Residue replacements in a 63-residue minibinder against the bacterial protein YtkD

The target is the putative 8-oxo-dGTP diphosphatase YtkD from Bacteria.

Target sequence: MEFRTYPFGEVGQYFSADIMAVYKGRWLFCMHRERETWEHPSGYIEVGETPMEAAKRELYEETGAIDFEIEPLCDYYIDGDLNGTHFRGGGQVYLAVVHKLGALPRGSEMRKVGLFDHLPEKLTYPILREYFPIAQEKWRSHTAG

Starting design of the binder: MDIELQSKLFFLFLRIPDMSDEDKEEISKQAKKVIDLYDQGKSSKEVQEAMKKLIKLVDKLSQ

In silico complex, binder last:
């Protein structure tokens, strides 16, 4: 599998909107009802949605975030083969600074949220390790200055 | 392939890079069944049932 990050907007077409969220200075993750792994808020972009609209929707749906600022972070693209089954596509990543976190909305696929100083050890999407440093650098720029 | 099916497969593909070769092979076989059913023009219900099996397989192997 080949994975690459790109400046925001450069991939041009996206299956997913992905959010690196910060709450009270810590990284906000969620856990799917049927899983024991942590994941960042994310989901596919619906027909008629912009990636930003999908990002805002997914952040609320998967964490209960009510009041937040959200900004572009980067794009990524995956090109890979799984034993003759080819997969390729892009995702668009945002940084979100959450100011108010409500309850998970009723009907959410997530059973809980968690706050972390670093990446959780058990990730649903290992790809996160590839762009988490970009999110950390961007977040440091907010606190440095 | 419709955008919903492509999106689901894309998200599943993102979960598997750290899995063993044996687990990847098992997932690949089930993923191929989903794609073949779609390409053969099988009903949406049949494709969705195969997709559910694929998701459950990935969840099981991710534990």
């Amino acid at each position: 599998m080949e994975f690459r990050t790109y400046p925001f907007g450069e991939v041009g077409q996206y299956f997913s909107a992905d959010i690196m969220a910060v709450y009270k200075g810590r990284w906000l993750f969620c856990m799917h009802r049927e899983r024991e792994t942590w994941e960042h808020p994310s989901g596919y972009i619906e027909v008629g949605e912009t990636p930003m609209e999908a990002a805002k929707r997914e952040l609320y749906e998967e964490t209960g975030a009510i009041d937040f600022e959200i900004e572009p972070l980067c794009d990524y693209y995956i090109d890979g083969d799984l034993n003759g089954t080819h997969f390729r596509g892009g995702g668009q990543v945002y940084l979100a600074v959450v100011h108010k976190l409500g309850a998970l909305p009723r009907g959410s696929e997530m059973r809980k949220v968690g706050l972390f100083d670093h990446l959780p050890e058990k990730l649903t999407y290992p790809i996160l390790r590839e762009y988490f440093p970009i999110a950390q650098e961007k977040w440091r720029s907010h606190t440095a200055g | 392939m419709d955008i919903e099916l492509q999106s689901k497969l894309f998200f599943l593909f993102l979960r598997i890079p750290d899995m063993s070769d044996e687990d990847k092979e098992e997932i690949s076989k089930q993923a191929k069944k989903v794609i073949d059913l779609y390409d053969q023009g099988k009903s949406s219900k049949e494709v969705q049932e195969a997709m559910k099996k694929l998701i459950k397989l990935v969840d099981k192997l991710s534990q």

Every structure and every outcome described here is a computed prediction; none comes from a binding experiment.

The first variant carries three replacements in helix 1 of the binder, F10Y, F11Y and F13L, and is compared with the starting design. Its binding is predicted to be worse than that of the starting design, which remains the best design so far. Phe10 of the binder packs against Phe15, Tyr76, Gly89 and Gly90 of the target; Tyr10 keeps Phe15 and Gly89, gains Ile78 and loses the other two. Tyr11 gains hydrogen bonds to the backbone of target Gly43 and Tyr44 but gives up packing on Tyr44 and Tyr125. Leu13 no longer reaches target Met1 or Asp81. One possible reason is that the added hydroxyls sit poorly in a largely nonpolar contact, though the three effects cannot be separated.

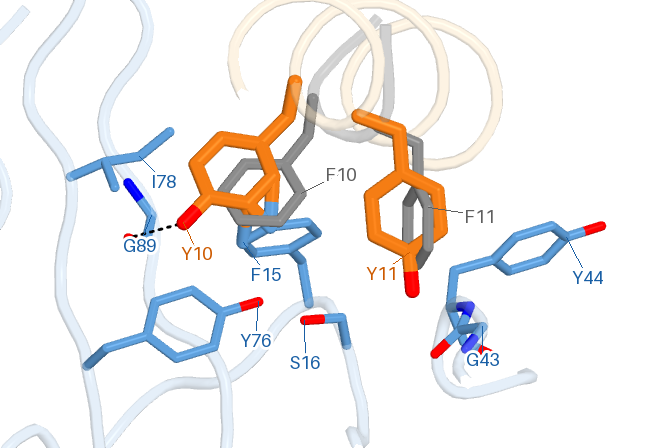
F10Y and F11Y in the binder, with the old side chains in gray, the new ones in orange and target residues including Phe15, Gly43, Tyr44 and Ile78 in blue. In every panel, a dashed line is a polar contact in that particular model; a bond that most other predictions lack is treated as absent in the text.

The next variant combines I3H and R15H in helix 1 with K24R in helix 2. Predicted binding of this binder to the target drops sharply, and the starting design is retained. Before the change, Ile3 packs on target Phe15, Arg15 lies along Arg35, Thr124 and Tyr125 despite sharing its charge with Arg35, and Lys24 only grazes Leu82 and Asn83. The variant has no reliably predicted placement on the target, so new contacts cannot be read. Replacing greasy Ile3 with a more polar histidine may contribute, but nothing isolates it.

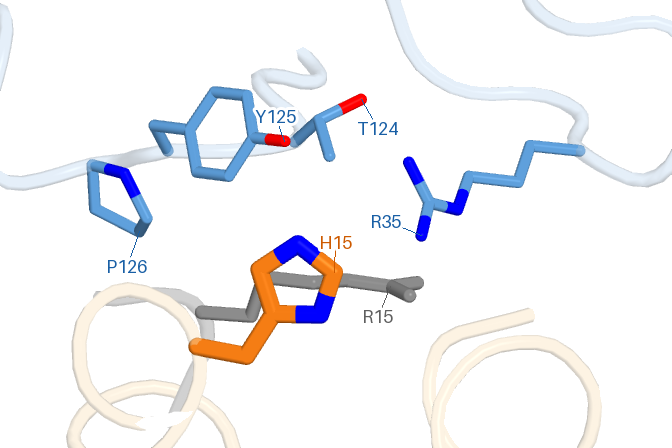
R15H in the binder, shown with target residues Arg35, Thr124, Tyr125 and Pro126.

A single replacement follows in the middle of helix 1: F11M. For this binder against the target, the prediction is an improvement on the best design so far, and F11M is carried forward. Phe11 packs on target Ser16, Gly43, Tyr44 and Tyr125; Met11 keeps all of these except Tyr44. Nearby, Ser7 gains contact with Phe15, while Leu14 loses Ile127. The contacts do not grow overall, so they do not explain the gain; methionine's flexible, nonpolar chain may simply fit this surface more easily than a rigid ring.

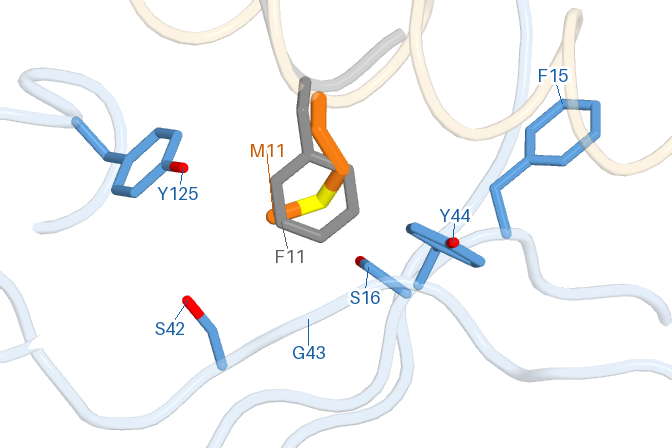
F11M in the binder, shown with target residues Phe15, Ser16, Ser42, Gly43, Tyr44 and Tyr125.

S7N changes a small residue one helical turn before Met11. Binding of the binder after this replacement is predicted to be worse than that of the best design so far, which stays unchanged. Ser7 touches both Phe15 and Tyr44 of the target, whereas Asn7 keeps only Tyr44. The neighbors shift too: Lys8 loses Tyr44, and Phe10 exchanges Tyr76 and Gly90 for Ile78. The larger polar side chain may crowd this spot and disturb the packing around it.

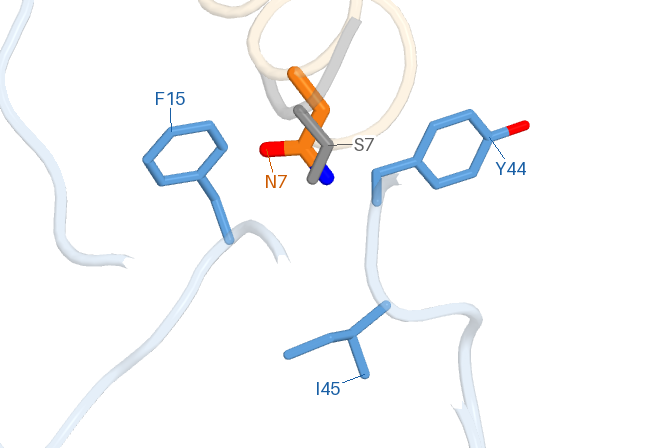
S7N in the binder, shown with target residues Phe15, Tyr44 and Ile45.

E4F lies near the start of helix 1, at the edge of the interface. Given this replacement, predicted binding drops, and the best design so far is kept. Glu4 makes only slight contact with target Tyr44, and Phe4 finds no lasting partner on the target at all. A likely reading is that a large aromatic side chain here stays exposed to water, with no nonpolar surface to cover it.

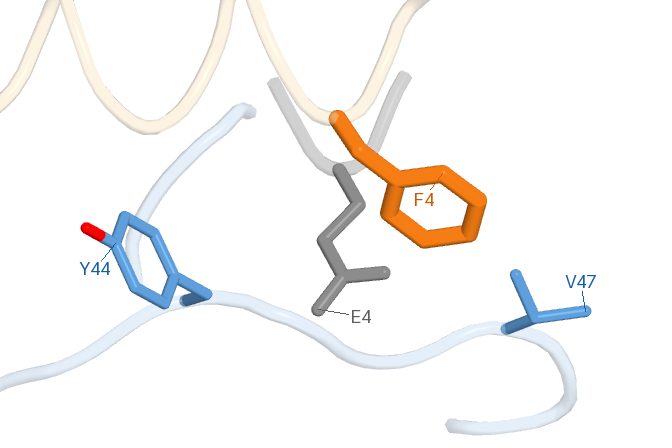
E4F in the binder, shown with target residues Tyr44 and Val47.

Another triple variant joins R15N in helix 1 with K24P and I35L in helix 2. For this binder against the target, the prediction is a severe regression from the best design so far, and none of the three is kept. Arg15 had packed on Arg35, Thr124 and Tyr125 of the target, Lys24 on Leu82, and Ile35 only lightly on Thr85. The variant cannot be placed with confidence, so its contacts are unknown. Proline within a helix is a plausible source of trouble, but the other two replacements cannot be cleared.

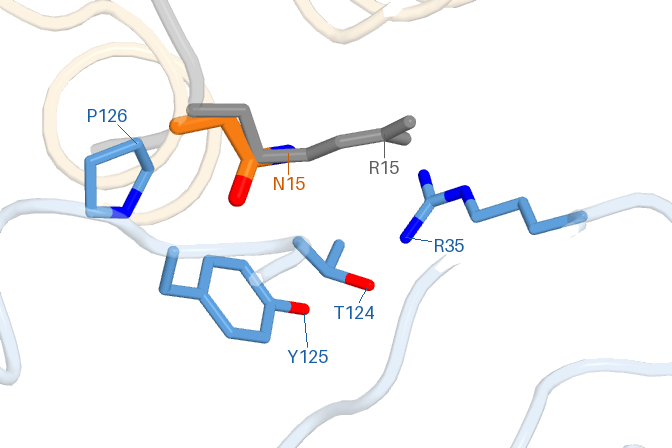
R15N in the binder, shown with target residues Arg35, Thr124, Tyr125 and Pro126.

E25M is a single replacement in helix 2. Binding of the binder after it is predicted to be on par with that of the best design so far, which is left as it was. Glu25 forms a hydrogen bond with target Asn83; Met25 packs against the same residue instead, and Ser28 of the binder now supplies a hydrogen bond to Asn83. One polar contact appears to stand in for another, which would fit the level result.

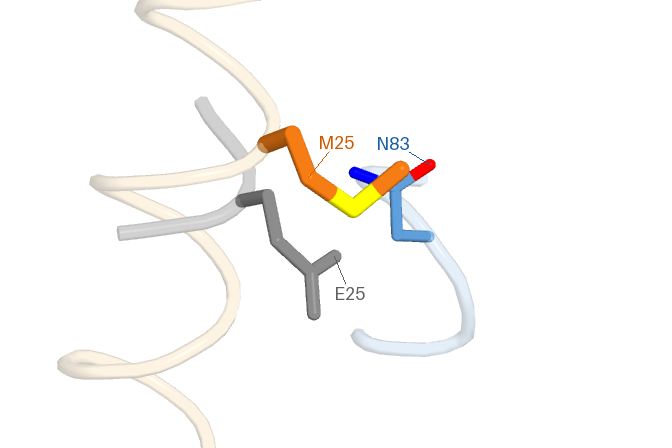
E25M in the binder, shown with target residue Asn83.

The next variant spreads its replacements over two helices: E4Q and L14H in helix 1, and D59G in helix 3. Predicted binding of this binder to the target drops steeply, and the best design so far is retained. Leu14 had packed on target Ile78 and Tyr125, and Asp59 had formed a salt bridge with Arg35, while Glu4 contributed little. No dependable pose is predicted for the variant. Losing a nonpolar side chain at 14 and a negative charge at 59 could each hurt, but their shares are unknown.

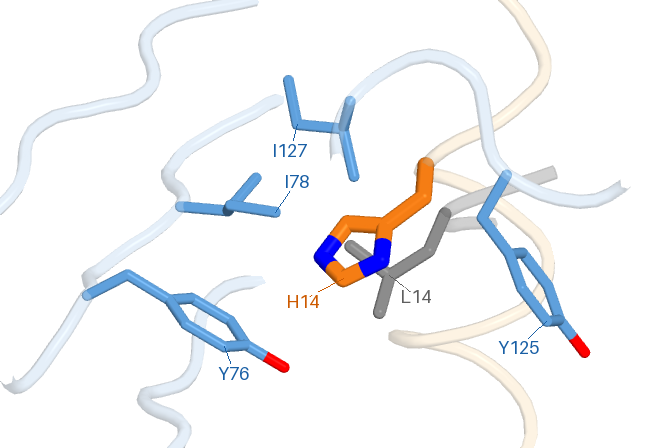
L14H in the binder, shown with target residues Tyr76, Ile78, Tyr125 and Ile127.

Helix 2 then takes three replacements at once, K24W, E25N and K32Q. For the resulting binder against the target, the prediction is a large regression from the best design so far, which does not change. Trp24 packs on target Leu82 just as Lys24 did, Asn25 has only a faint contact with Asn83 in place of a hydrogen bond, and Gln32 gains a hydrogen bond to Thr85. Elsewhere, Ser7 loses Phe15, Ile16 loses Leu82 and Pro17 loses Met1. The bulk of tryptophan may be what unsettles these neighbors, though the combination leaves this open.

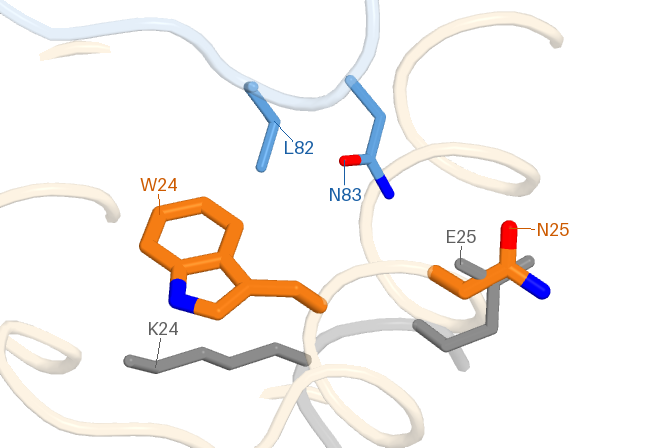
K24W and E25N in the binder, shown with target residues Leu82 and Asn83.

I3F, M11W and F13M all fall in helix 1. Binding of the binder after these replacements is predicted to be far worse than that of the best design so far, so Met11 and Phe13 stay. Phe3 keeps its predecessor's contact with target Phe15. Trp11 touches more of the target than Met11 does, adding Ser42 and Tyr44, while Met13 trades Thr85 and Phe87 for Met1 and Gly80. More contact at position 11 evidently does not guarantee a better prediction; a large ring there may strain its surroundings.

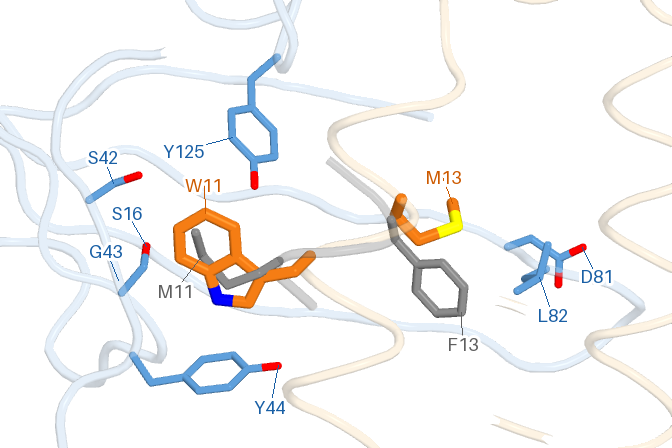
M11W and F13M in the binder, shown with target residues including Ser16, Gly43, Tyr44, Leu82 and Tyr125.

F10L, F13L and R15Q are introduced together in helix 1. With them, predicted binding rises, and all three are carried forward. Leu10 keeps target Phe15 and Gly89 and adds Phe87 and Arg88, while losing Tyr76 and Gly90. Leu13 packs on Ile78, Gly80 and Leu82. Gln15 keeps Thr124 and Tyr125 but no longer lies against Arg35. Removing a positive charge beside that arginine is a reasonable explanation, yet the gain belongs to the set and cannot be assigned to one member.

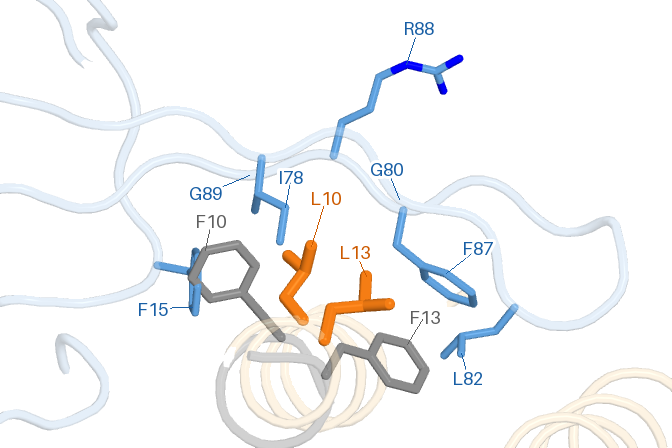
F10L and F13L in the binder, shown with target residues including Phe15, Ile78, Leu82, Phe87 and Arg88.

S7N is now placed in this new background. For the binder against the target, the prediction is no change from the best design so far, which is kept. This time Asn7 holds both contacts of Ser7, with Phe15 and Tyr44 of the target, and Met11 gains Phe15. The smaller residues now at positions 10 and 13 may leave more room for asparagine, so its effect seems to depend on its neighbors.

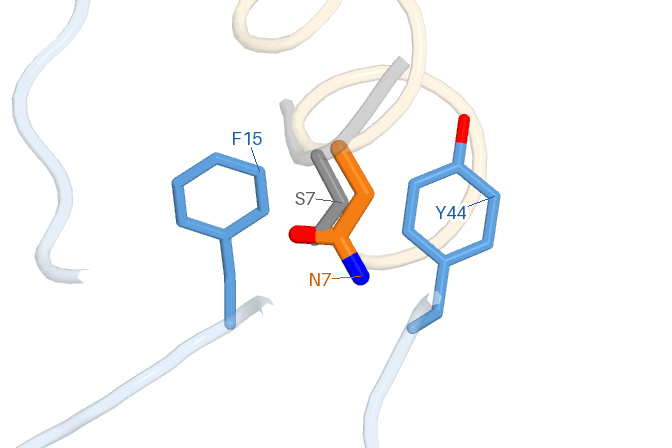
S7N in the binder, shown with target residues Phe15 and Tyr44.

A further triple variant has L13F and Q15N in helix 1 and S28I in helix 2. Its binding is predicted to be far worse than that of the best design so far, and nothing is carried forward. Leu13 had packed on target Ile78, Gly80 and Leu82, Gln15 on Thr124 and Tyr125, and Ser28 had made light contact with Leu82 and Asn83. The variant's position on the target is too uncertain to interpret, and the contacts cannot say which replacement matters most.

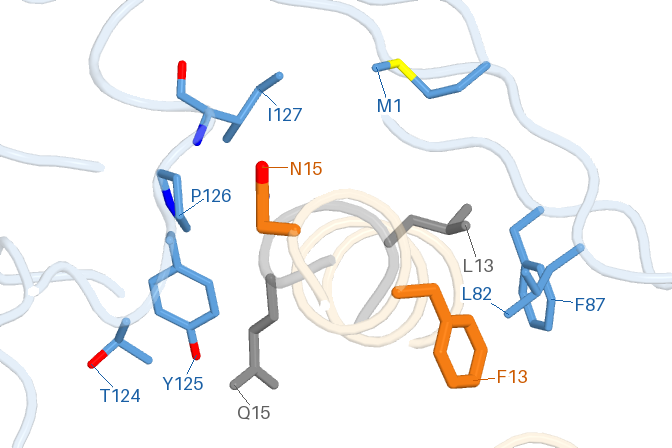
L13F and Q15N in the binder, shown with target residues including Met1, Leu82, Phe87, Thr124 and Tyr125.

L9P in helix 1, P17A in the following loop and D59V in helix 3 are tried together. Given these replacements, predicted binding falls heavily, and the best design so far stands. Leu9 had packed on target Leu82 and Phe87, Pro17 on Met1, Pro126 and Ile127, and Asp59 had paired its charge with Arg35. No trustworthy pose emerges. Valine cannot replace the charge of Asp59, which may be part of the loss, but proline in helix 1 is an equally plausible cause.

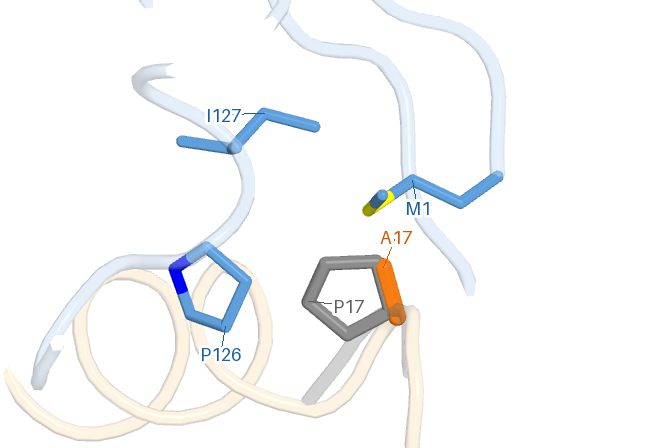
P17A in the binder, with the variant laid onto the earlier design's pose and target residues Met1, Pro126 and Ile127 shown.

Q15E alters a single residue near the end of helix 1. For this binder against the target, the prediction is a marked regression from the best design so far, so Gln15 remains. Glu15 gains a salt bridge with target Arg35 and keeps Tyr125, but loses Thr124. Met11 and Leu12 even pick up contacts with Phe15 and Leu82. The contacts do not account for so large a loss; they show only that a new charge pair is not sufficient for a better prediction.

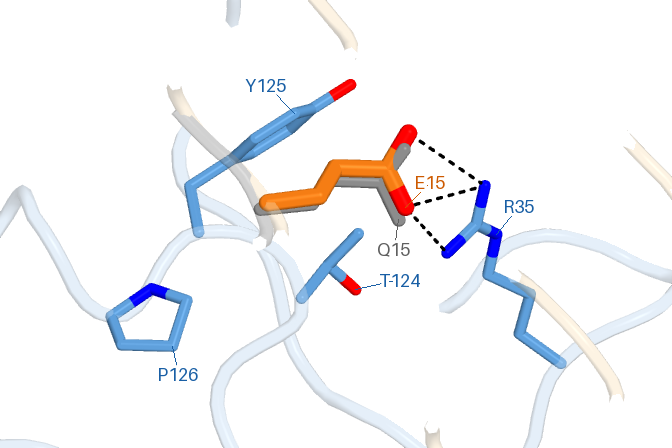
Q15E in the binder, shown with target residues Arg35, Thr124, Tyr125 and Pro126.

Q15V tests a nonpolar side chain at the same position. Binding of the binder after this replacement is predicted to be far worse than that of the best design so far, and Gln15 is kept again. Val15 holds Tyr125 of the target but not Thr124. Pro17 also loses Pro126 and Ile127, and Ala31 loses Leu82. Valine is shorter than glutamine and lacks its polar end, which may leave this edge of the interface less well filled.

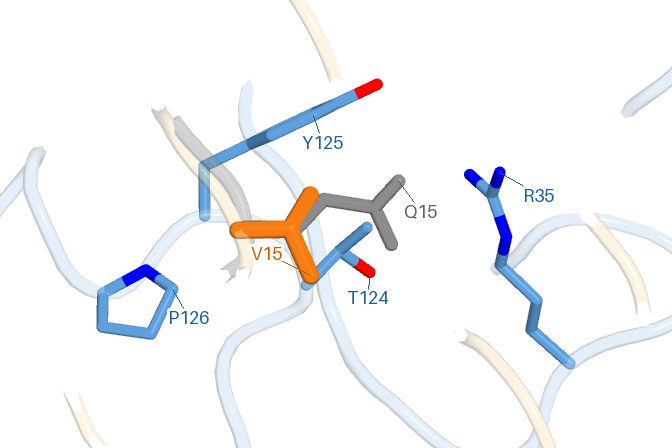
Q15V in the binder, shown with target residues Arg35, Thr124, Tyr125 and Pro126.

Q6P puts a proline into the first half of helix 1. With it, predicted binding drops, and the best design so far is unchanged. The side chain of Gln6 forms a hydrogen bond to the backbone of target Arg88; Pro6 cannot do so and packs on Phe15 and Tyr44 instead. The whole binder also adopts a different pose, so single contacts are hard to compare. The loss of glutamine's polar group is one likely factor.

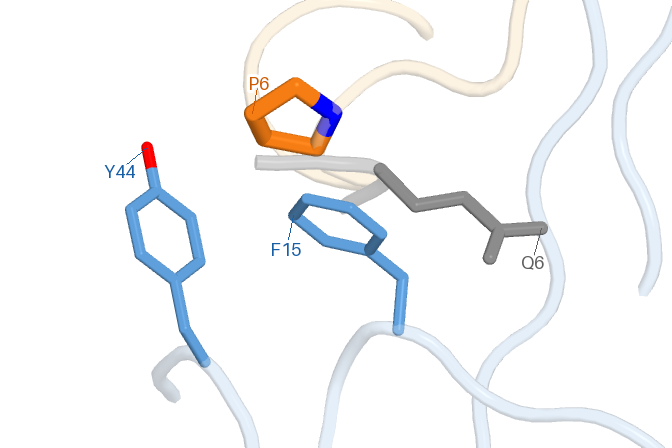
Q6P in the binder, with the old binder laid onto the new pose and target residues Phe15 and Tyr44 shown.

L9F enlarges a nonpolar residue in helix 1. For this binder against the target, the prediction is an improvement on the best design so far, and the replacement is carried forward. Phe9 packs on the same target residues as Leu9, Leu82 and Phe87. Around it, Leu13 gains Phe87 and Ile35 gains Thr85. The larger aromatic side chain probably covers more of this nonpolar patch.

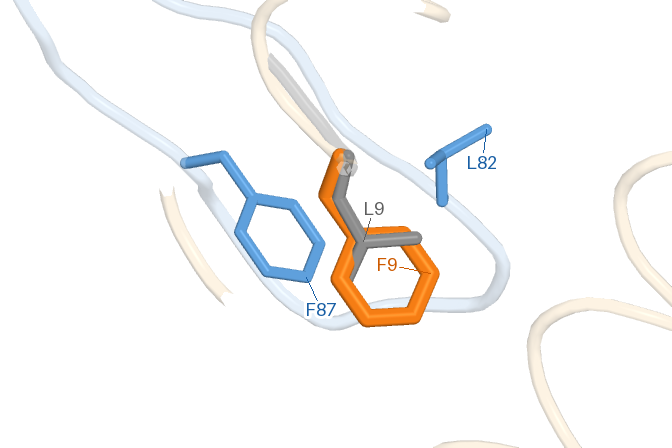
L9F in the binder, shown with target residues Leu82 and Phe87.

The overall best design therefore carries L9F, F10L, F11M, F13L and R15Q, and its binding is predicted to be far better than that of the starting design.

Sequence of the overall best design: MDIELQSKFLMLLLQIPDMSDEDKEEISKQAKKVIDLYDQGKSSKEVQEAMKKLIKLVDKLSQ

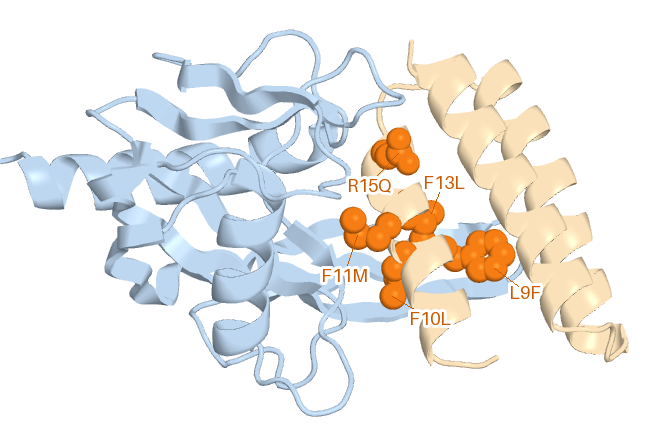
The whole final complex, with the target in pale blue, the binder in pale orange and the side chains that differ from the starting design as orange spheres.

Taken together, the predictions favor a binder whose first helix lays a nonpolar face on the target. Positions 9, 10, 11, 13 and 14 carry most of it, against target residues such as Phe15, Ile78, Leu82, Phe87 and Tyr125. Position 9 favors phenylalanine over leucine, and position 11 methionine over phenylalanine; both rest on single replacements. Leucine at 10 and 13 belongs to a successful set, but at 13 it also appears in a losing one, so its own value is unproven. Tyrosine or tryptophan at 11 and histidine at 14 occur only in losing combinations and are best treated with caution.

Position 15, beside target Arg35, Thr124 and Tyr125, favors an uncharged polar chain of glutamine's length. Glutamate and valine are each predicted to be far worse there, and asparagine and histidine appear only in failed sets. Asp59 supplies the charge that pairs with Arg35, and Pro17 packs near Met1, Pro126 and Ile127; keeping both is prudent, although their replacements were never tested alone. Position 7 suits a small residue, with asparagine tolerated only in the later background, and position 25 accepts either glutamate or methionine. The predictions also advise against proline at position 6 and an exposed aromatic at position 4, and they caution that an added contact or salt bridge does not by itself make a better binder.